Designing a minibinder against a bacterial response regulator

The binder covers a surface of this bacterial response regulator where helices meet a strand and its adjoining loop. It is an 80-residue protein that approaches mainly with its own strands. All structures and binding effects here are computed, not measured, and may be mistaken.

Target sequence: MAKVLIVDDEENIRYLYSEELKADGYEVITADSGYKLLERIEKERPDIILLDIKMADYNGLDLLQDIRNKYYNLPVILCTAYDSYKSDVKTIAADSYVIKSFDLTELKKRITQALETMVPET

Starting binder: DPNLQRYVIFEAEVIGGLPFILESEVVDVPKGDLQLLKDIVREMAAELGYEVSPEVDGDSVYFYDKETGDALFLAMKLPN

Folding the sequences together gives this model.
Amino acid sequence: MAKVLIVDDEENIRYLYSEELKADGYEVITADSGYKLLERIEKERPDIILLDIKMADYNGLDLLQDIRNKYYNLPVILCTAYDSYKSDVKTIAADSYVIKSFDLTELKKRITQALETMVPET
Amino acid sequence: DPNLQRYVIFEAEVIGGLPFILESEVVDVPKGDLQLLKDIVREMAAELGYEVSPEVDGDSVYFYDKETGDALFLAMKLPN
């Protein structure tokens, strides 16, 4: 059972994603900010991270860089809200993000794909 | 209030075929009054110029634009 860490400062988004992913059989843990995120990752050992691009006091792209420097094989999916999409889209590759939606089809597909690349084939 | 059920209502905007969550809000309705919940969301949709059809899926209600079929709102039951 894969463990998903959701990092997003919006309580309602954390609730939506947590309930939807639990229903799909994932173990879900959440963080409401980037505060001491690397310590959280070391303690909880998630298999994949869903990371909000823009939180009040934290930038998801900066946090992604921190994670990559220490956990280079840990999958991270960046999630974008409409406001973040509008403000930063010109510098972002089109396939780098999943939108924040209550239609989780694309997100769930990307989670499955990321986890398949972690597991060695027999 | 033990006689009320909280719901979070998510509103989306479809941009380029993609439903972005714009905002959410929490409302209270009397327990079991699913019709009032639907009426609240229909009024929210009407203020934006949409007519929506509700579809119940477990503890959630999705609201689809009657013209396009896009899912514009989700009302999701919160724990009390």

Substitutions always belong to the binder. Each candidate is made from, and compared with, the best design so far, called the incumbent.

What happens with the strand substitutions E11R, I21P and L72D?

Result: A large predicted loss, with no reliable pose. Binder I21 normally touches target I13, K100, S101 and F102, and forms a backbone hydrogen bond with K100. Proline lacks an amide hydrogen and may disrupt that pairing, though the other substitutions could contribute.

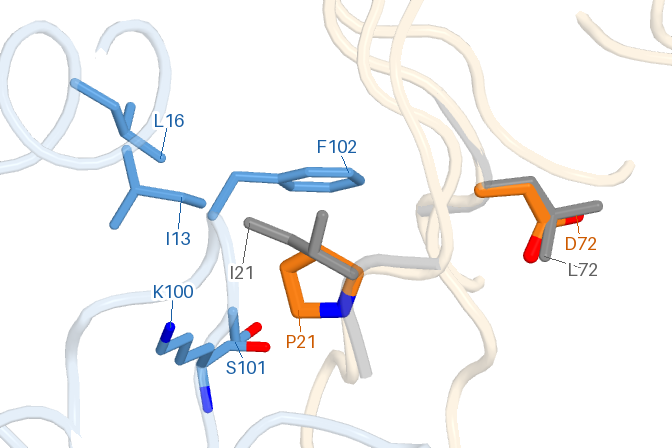
I21P and L72D laid onto the earlier pose near target I13, K100 and F102, with old side chains gray, new ones orange and target residues blue. The close-ups each come from a single predicted structure, whose polar contacts are dashed; the description keeps to bonds found in a majority of the models.

How do F10Y, I15M and F20E fare?

Result: The candidate is predicted to bind much more weakly. Binder Y10 adds a hydrogen bond to the backbone of target N12, but M15 loses target Y82. The new glutamate bonds to Y82's backbone yet sits near target D83, so repulsion may outweigh the added bonds.

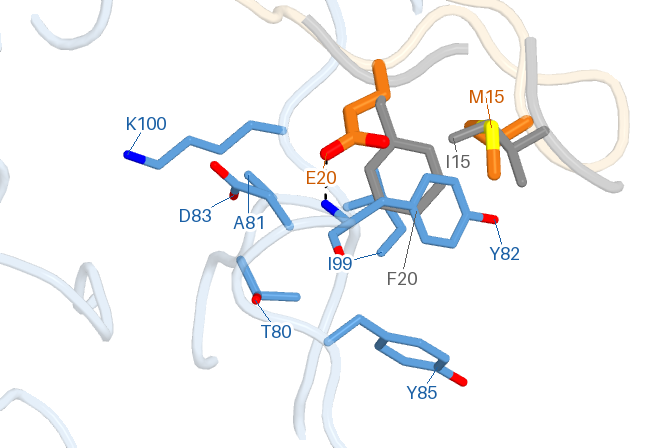
F20E and I15M with target Y82, D83 and I99.

What about A12W with S24N?

Result: The predicted effect is strongly negative, and the pose is uncertain. Binder A12 rests against target F102, where tryptophan may not fit. The hydrogen bond from binder S24 to target N12 is also at risk.

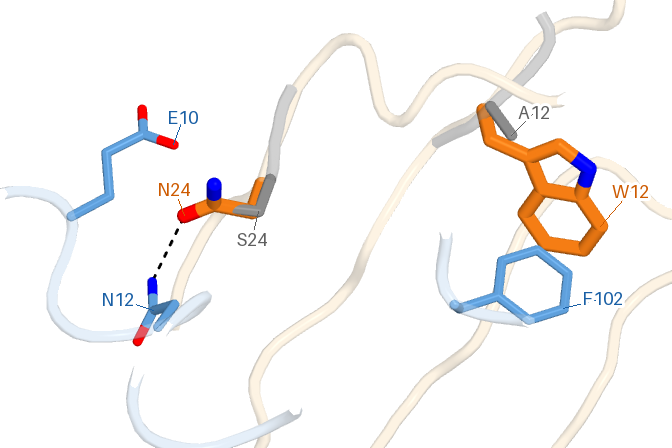
S24N and A12W with target N12 and F102.

What do A12L and the loop substitution P79K do?

Result: A much weaker binder is expected, with no dependable placement. Leucine may also crowd target F102, while lysine replaces a proline that lies against target Y15.

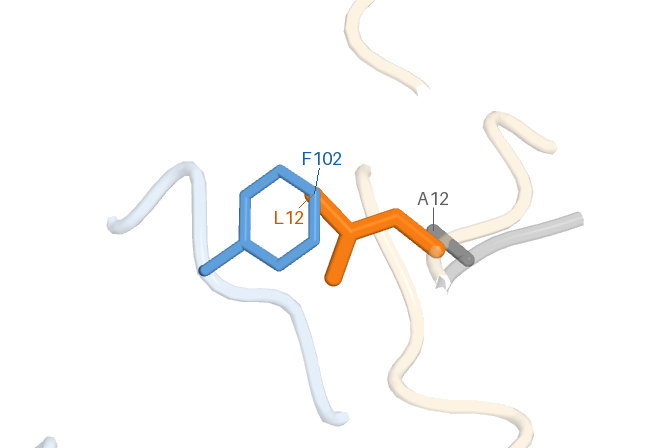
A12L laid onto the earlier pose beside target F102.

How does the design respond to E11D and F20Y?

Result: Predicted binding is essentially unchanged, and the incumbent stays. Binder position 11 only grazes target F102 either way. Tyrosine loses target A81 and Y85 but keeps Y82 and I99, suggesting that another aromatic ring can serve here.

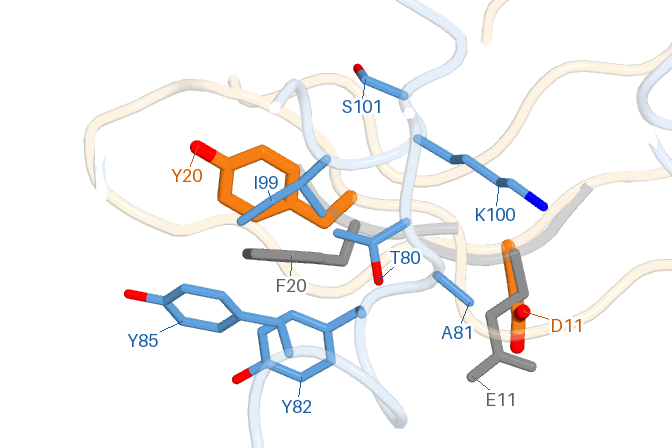
F20Y and E11D with target Y82, Y85 and I99.

What follows from P19L and F73H?

Result: The modelled interface deteriorates sharply, leaving no trustworthy pose. The backbone of binder P19 hydrogen-bonds to target S101, and proline's rigidity may position it. Binder F73 hardly reaches the target, so any harm there might come through the fold.

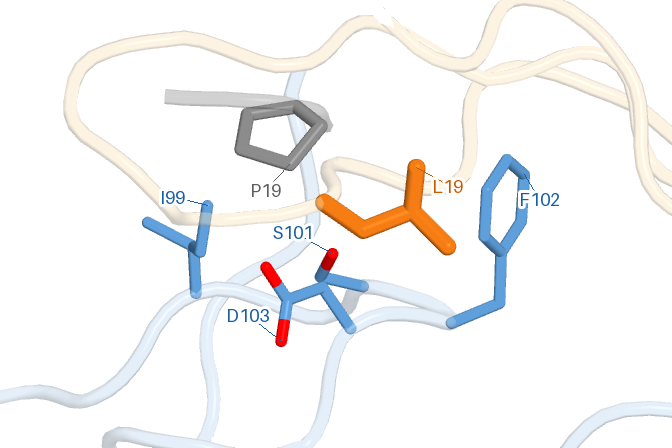
P19L laid onto the earlier pose near target S101, F102 and D103.

What about the neighbouring loop substitutions L78K and P79A?

Result: This candidate is predicted to bind more tightly and becomes the incumbent, carrying both forward. Binder K78 keeps leucine's contact with target Y15 and adds a salt bridge to target E11. Lysine's hydrocarbon stem and charged tip plausibly suit an aromatic ring beside an acid. Alanine largely lets go of Y15, although the two effects are not separated.

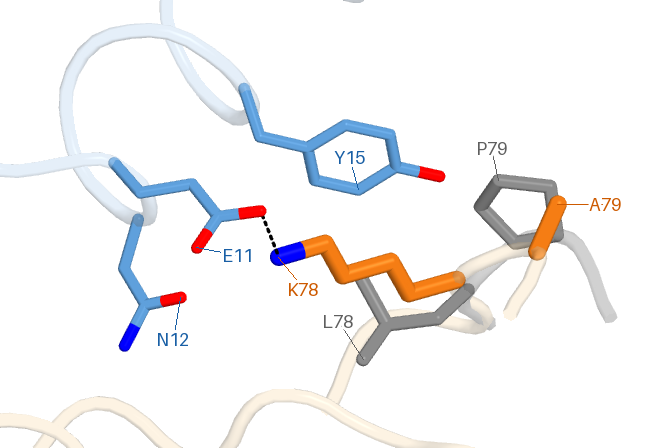
L78K and P79A with target E11, N12 and Y15.

How do the strand substitutions E13W and S24K fare?

Result: The predicted loss is large, and the binder finds no clear position. In the incumbent, E13 touches target Y82 and S24 bonds to target N12. Either bulkier replacement could crowd its partner.

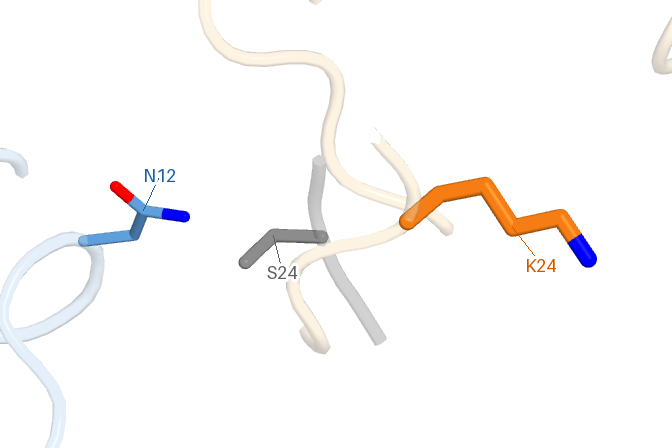
S24K laid onto the earlier pose beside target N12.

What happens with F10Q, F20L and S24R?

Result: Binding is predicted to be far weaker, with no settled pose. Binder F10 spans target N12, L16 and F102, a largely nonpolar patch that glutamine probably covers poorly. The ring against target Y82 and the serine at target N12 disappear too, so the cause is unresolved.

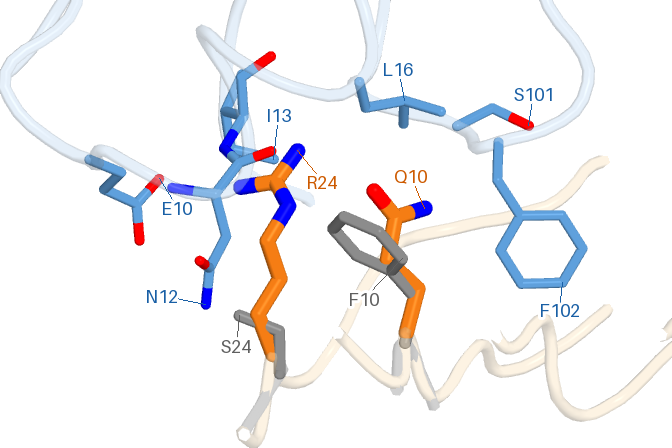
F10Q and S24R laid onto the earlier pose near target N12, L16 and F102.

What do F20I, L72N and M76L bring?

Result: A large predicted loss. Isoleucine keeps target Y82 but loses I99, binder L76 gives up methionine's contacts with target Y15 and L16, and binder N72 makes no lasting contact. Thinner nonpolar coverage is a plausible explanation.

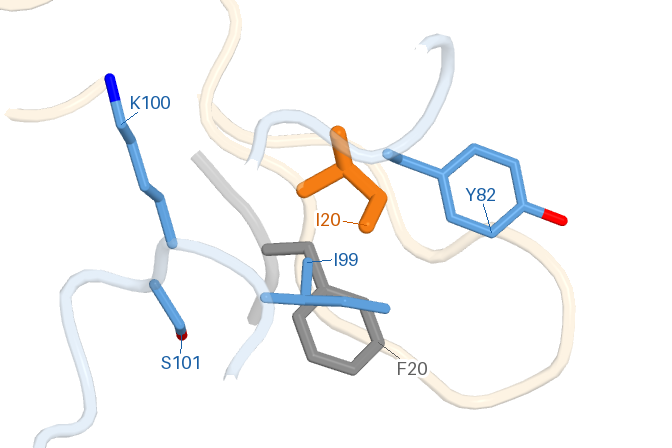
F20I with target Y82 and I99.

What about F10L, F20Q and K78F?

Result: The predicted effect is heavily negative, and no pose is convincing. The binder gives up the rings facing target F102 and Y82, along with the charge paired with target E11. Any of these could matter.

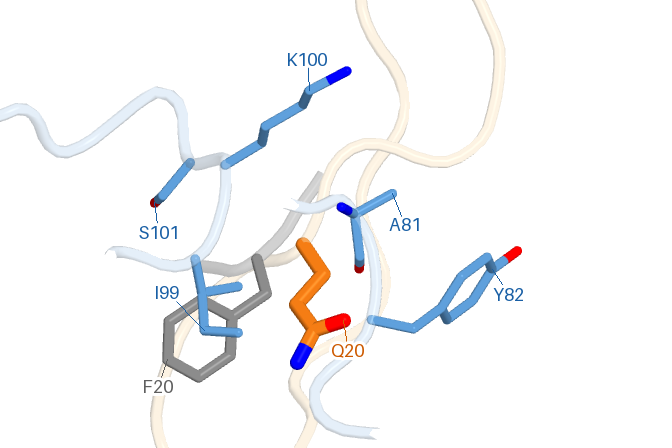
F20Q with target Y82 and I99.

How does the design respond to F20H, S60R and A79P?

Result: A predicted gain makes this the incumbent, with all three retained. Histidine's ring keeps target Y82 and I99. Binder S60 made no steady contact, whereas the longer, positive arginine forms a salt bridge with target E20. The restored proline again lies against target Y15. The new charge pair probably helps, but its share is unknown.

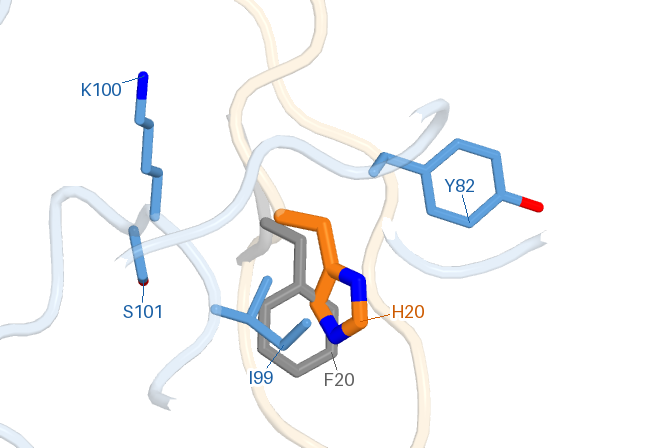
F20H with target Y82, I99 and K100.

What follows from I21Y and S24Q?

Result: This is expected to be a much weaker binder. Tyrosine keeps the backbone bond to target K100 but loses S101 and F102, perhaps because its shape fits poorly. Glutamine still bonds to target N12, so keeping these hydrogen bonds appears insufficient.

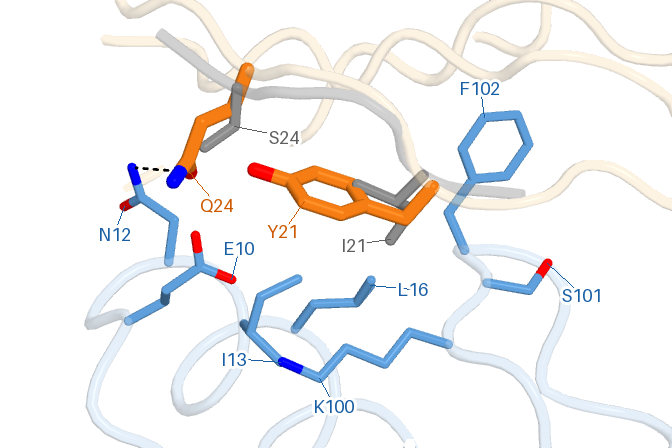
I21Y and S24Q with target N12, K100 and F102.

How do A12P, K77L and K78F fare?

Result: Predicted binding weakens greatly, and the placement is unreliable. Phenylalanine cannot reproduce binder K78's salt bridge to target E11 or its hydrogen bond to target N12. Proline may distort the strand facing target F102. Binder K77 bonds to target Y15 through its backbone, making leucine's effect harder to judge.

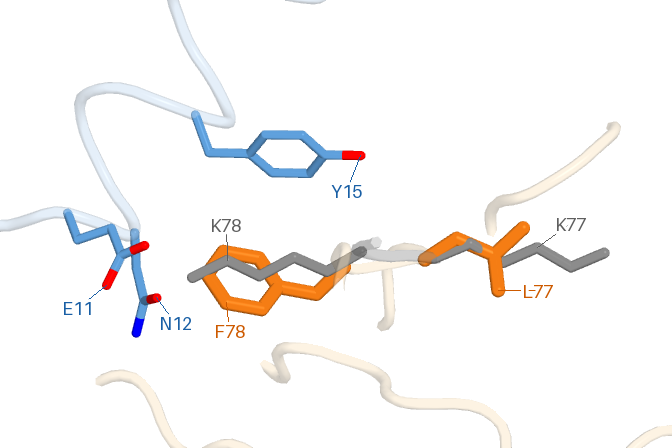
K78F and K77L with target E11, N12 and Y15.

What happens with I21M and Y62E?

Result: The modelled interface deteriorates substantially. Methionine keeps isoleucine's contacts and adds target L16, while glutamate loses only a marginal touch on target F102. The contacts do not explain this outcome.

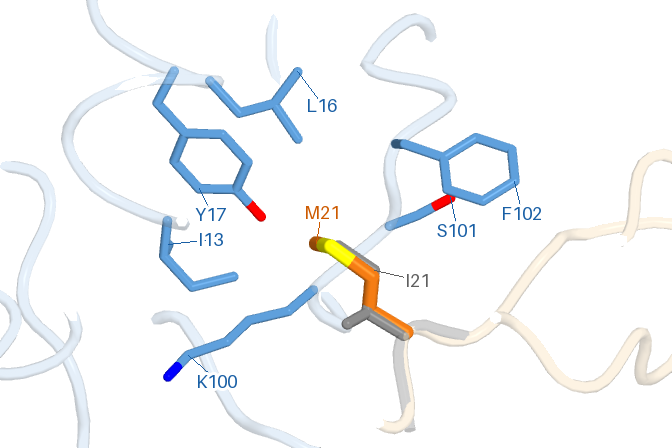
I21M with target I13, L16, K100 and F102.

What do S24P and L72I do?

Result: The candidate is predicted to bind far more weakly. Proline still touches target N12 but loses the hydrogen bond, and may strain the strand. Binder position 72 remains peripheral. Elsewhere, binder V8 loses target Y15 and binder L18 loses target S101 and D103.

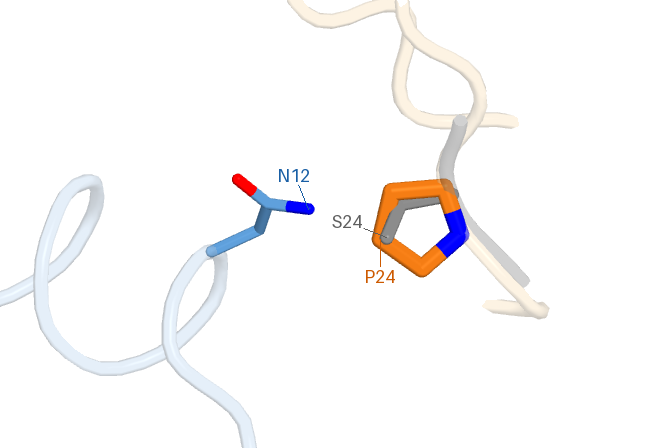
S24P beside target N12.

What about L74F and M76V, on the same strand?

Result: The predicted effect is about neutral, so the incumbent stands. Phenylalanine keeps target F102 and adds L16, while valine loses target L16 and E19 and only brushes Y15. The larger side chain may compensate for the smaller one.

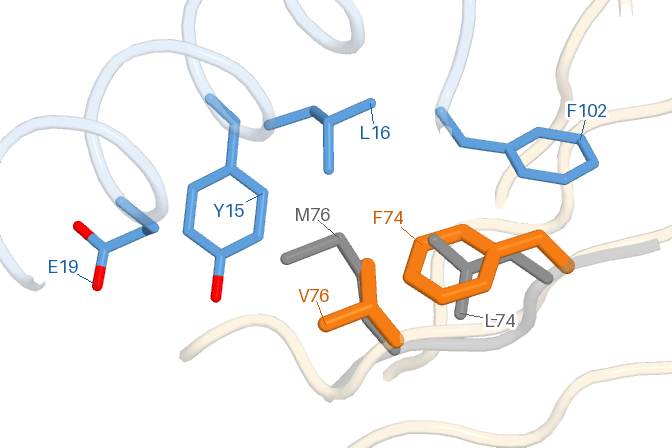
L74F and M76V with target Y15, L16, E19 and F102.

The best design overall carries F20H, S60R and L78K, with the original P79 restored. It is predicted to bind much more tightly than the starting binder, in a confidently modelled pose.

Final binder: DPNLQRYVIFEAEVIGGLPHILESEVVDVPKGDLQLLKDIVREMAAELGYEVSPEVDGDRVYFYDKETGDALFLAMKKPN

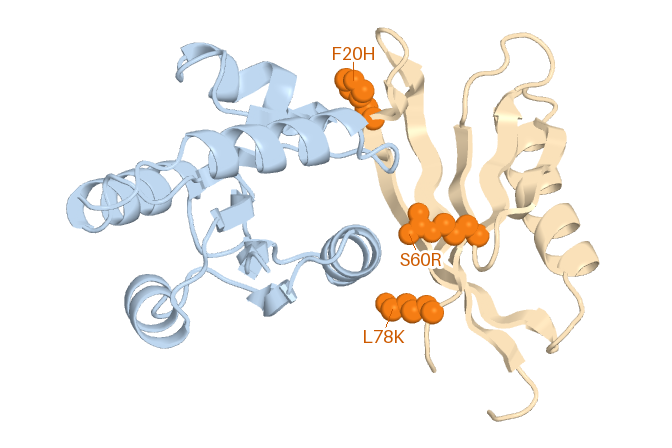
The final complex, with the target pale blue, the binder pale orange and side chains that differ from the start as orange spheres.

Because every candidate combines substitutions, the preferences at single positions remain inferences. The predictions favor nonpolar coverage of target L16 and F102, supplied by binder F10, a small A12 and L74, with M76 and P79 against target Y15. They favor keeping binder P19 and I21, whose backbones bond to target S101 and K100, and the small, hydrogen-bonding S24 at target N12. Against target Y82 and I99, binder position 20 does best with an aromatic ring: phenylalanine, tyrosine or histidine. Long, positive side chains at binder positions 60 and 78 suit target E20 and E11, respectively.

The changes to avoid, as modelled, are added bulk at binder positions 12 and 24, new prolines in the contacting strands, replacement of F10 or I21, loss of the charge at 78, and an acid near target D83.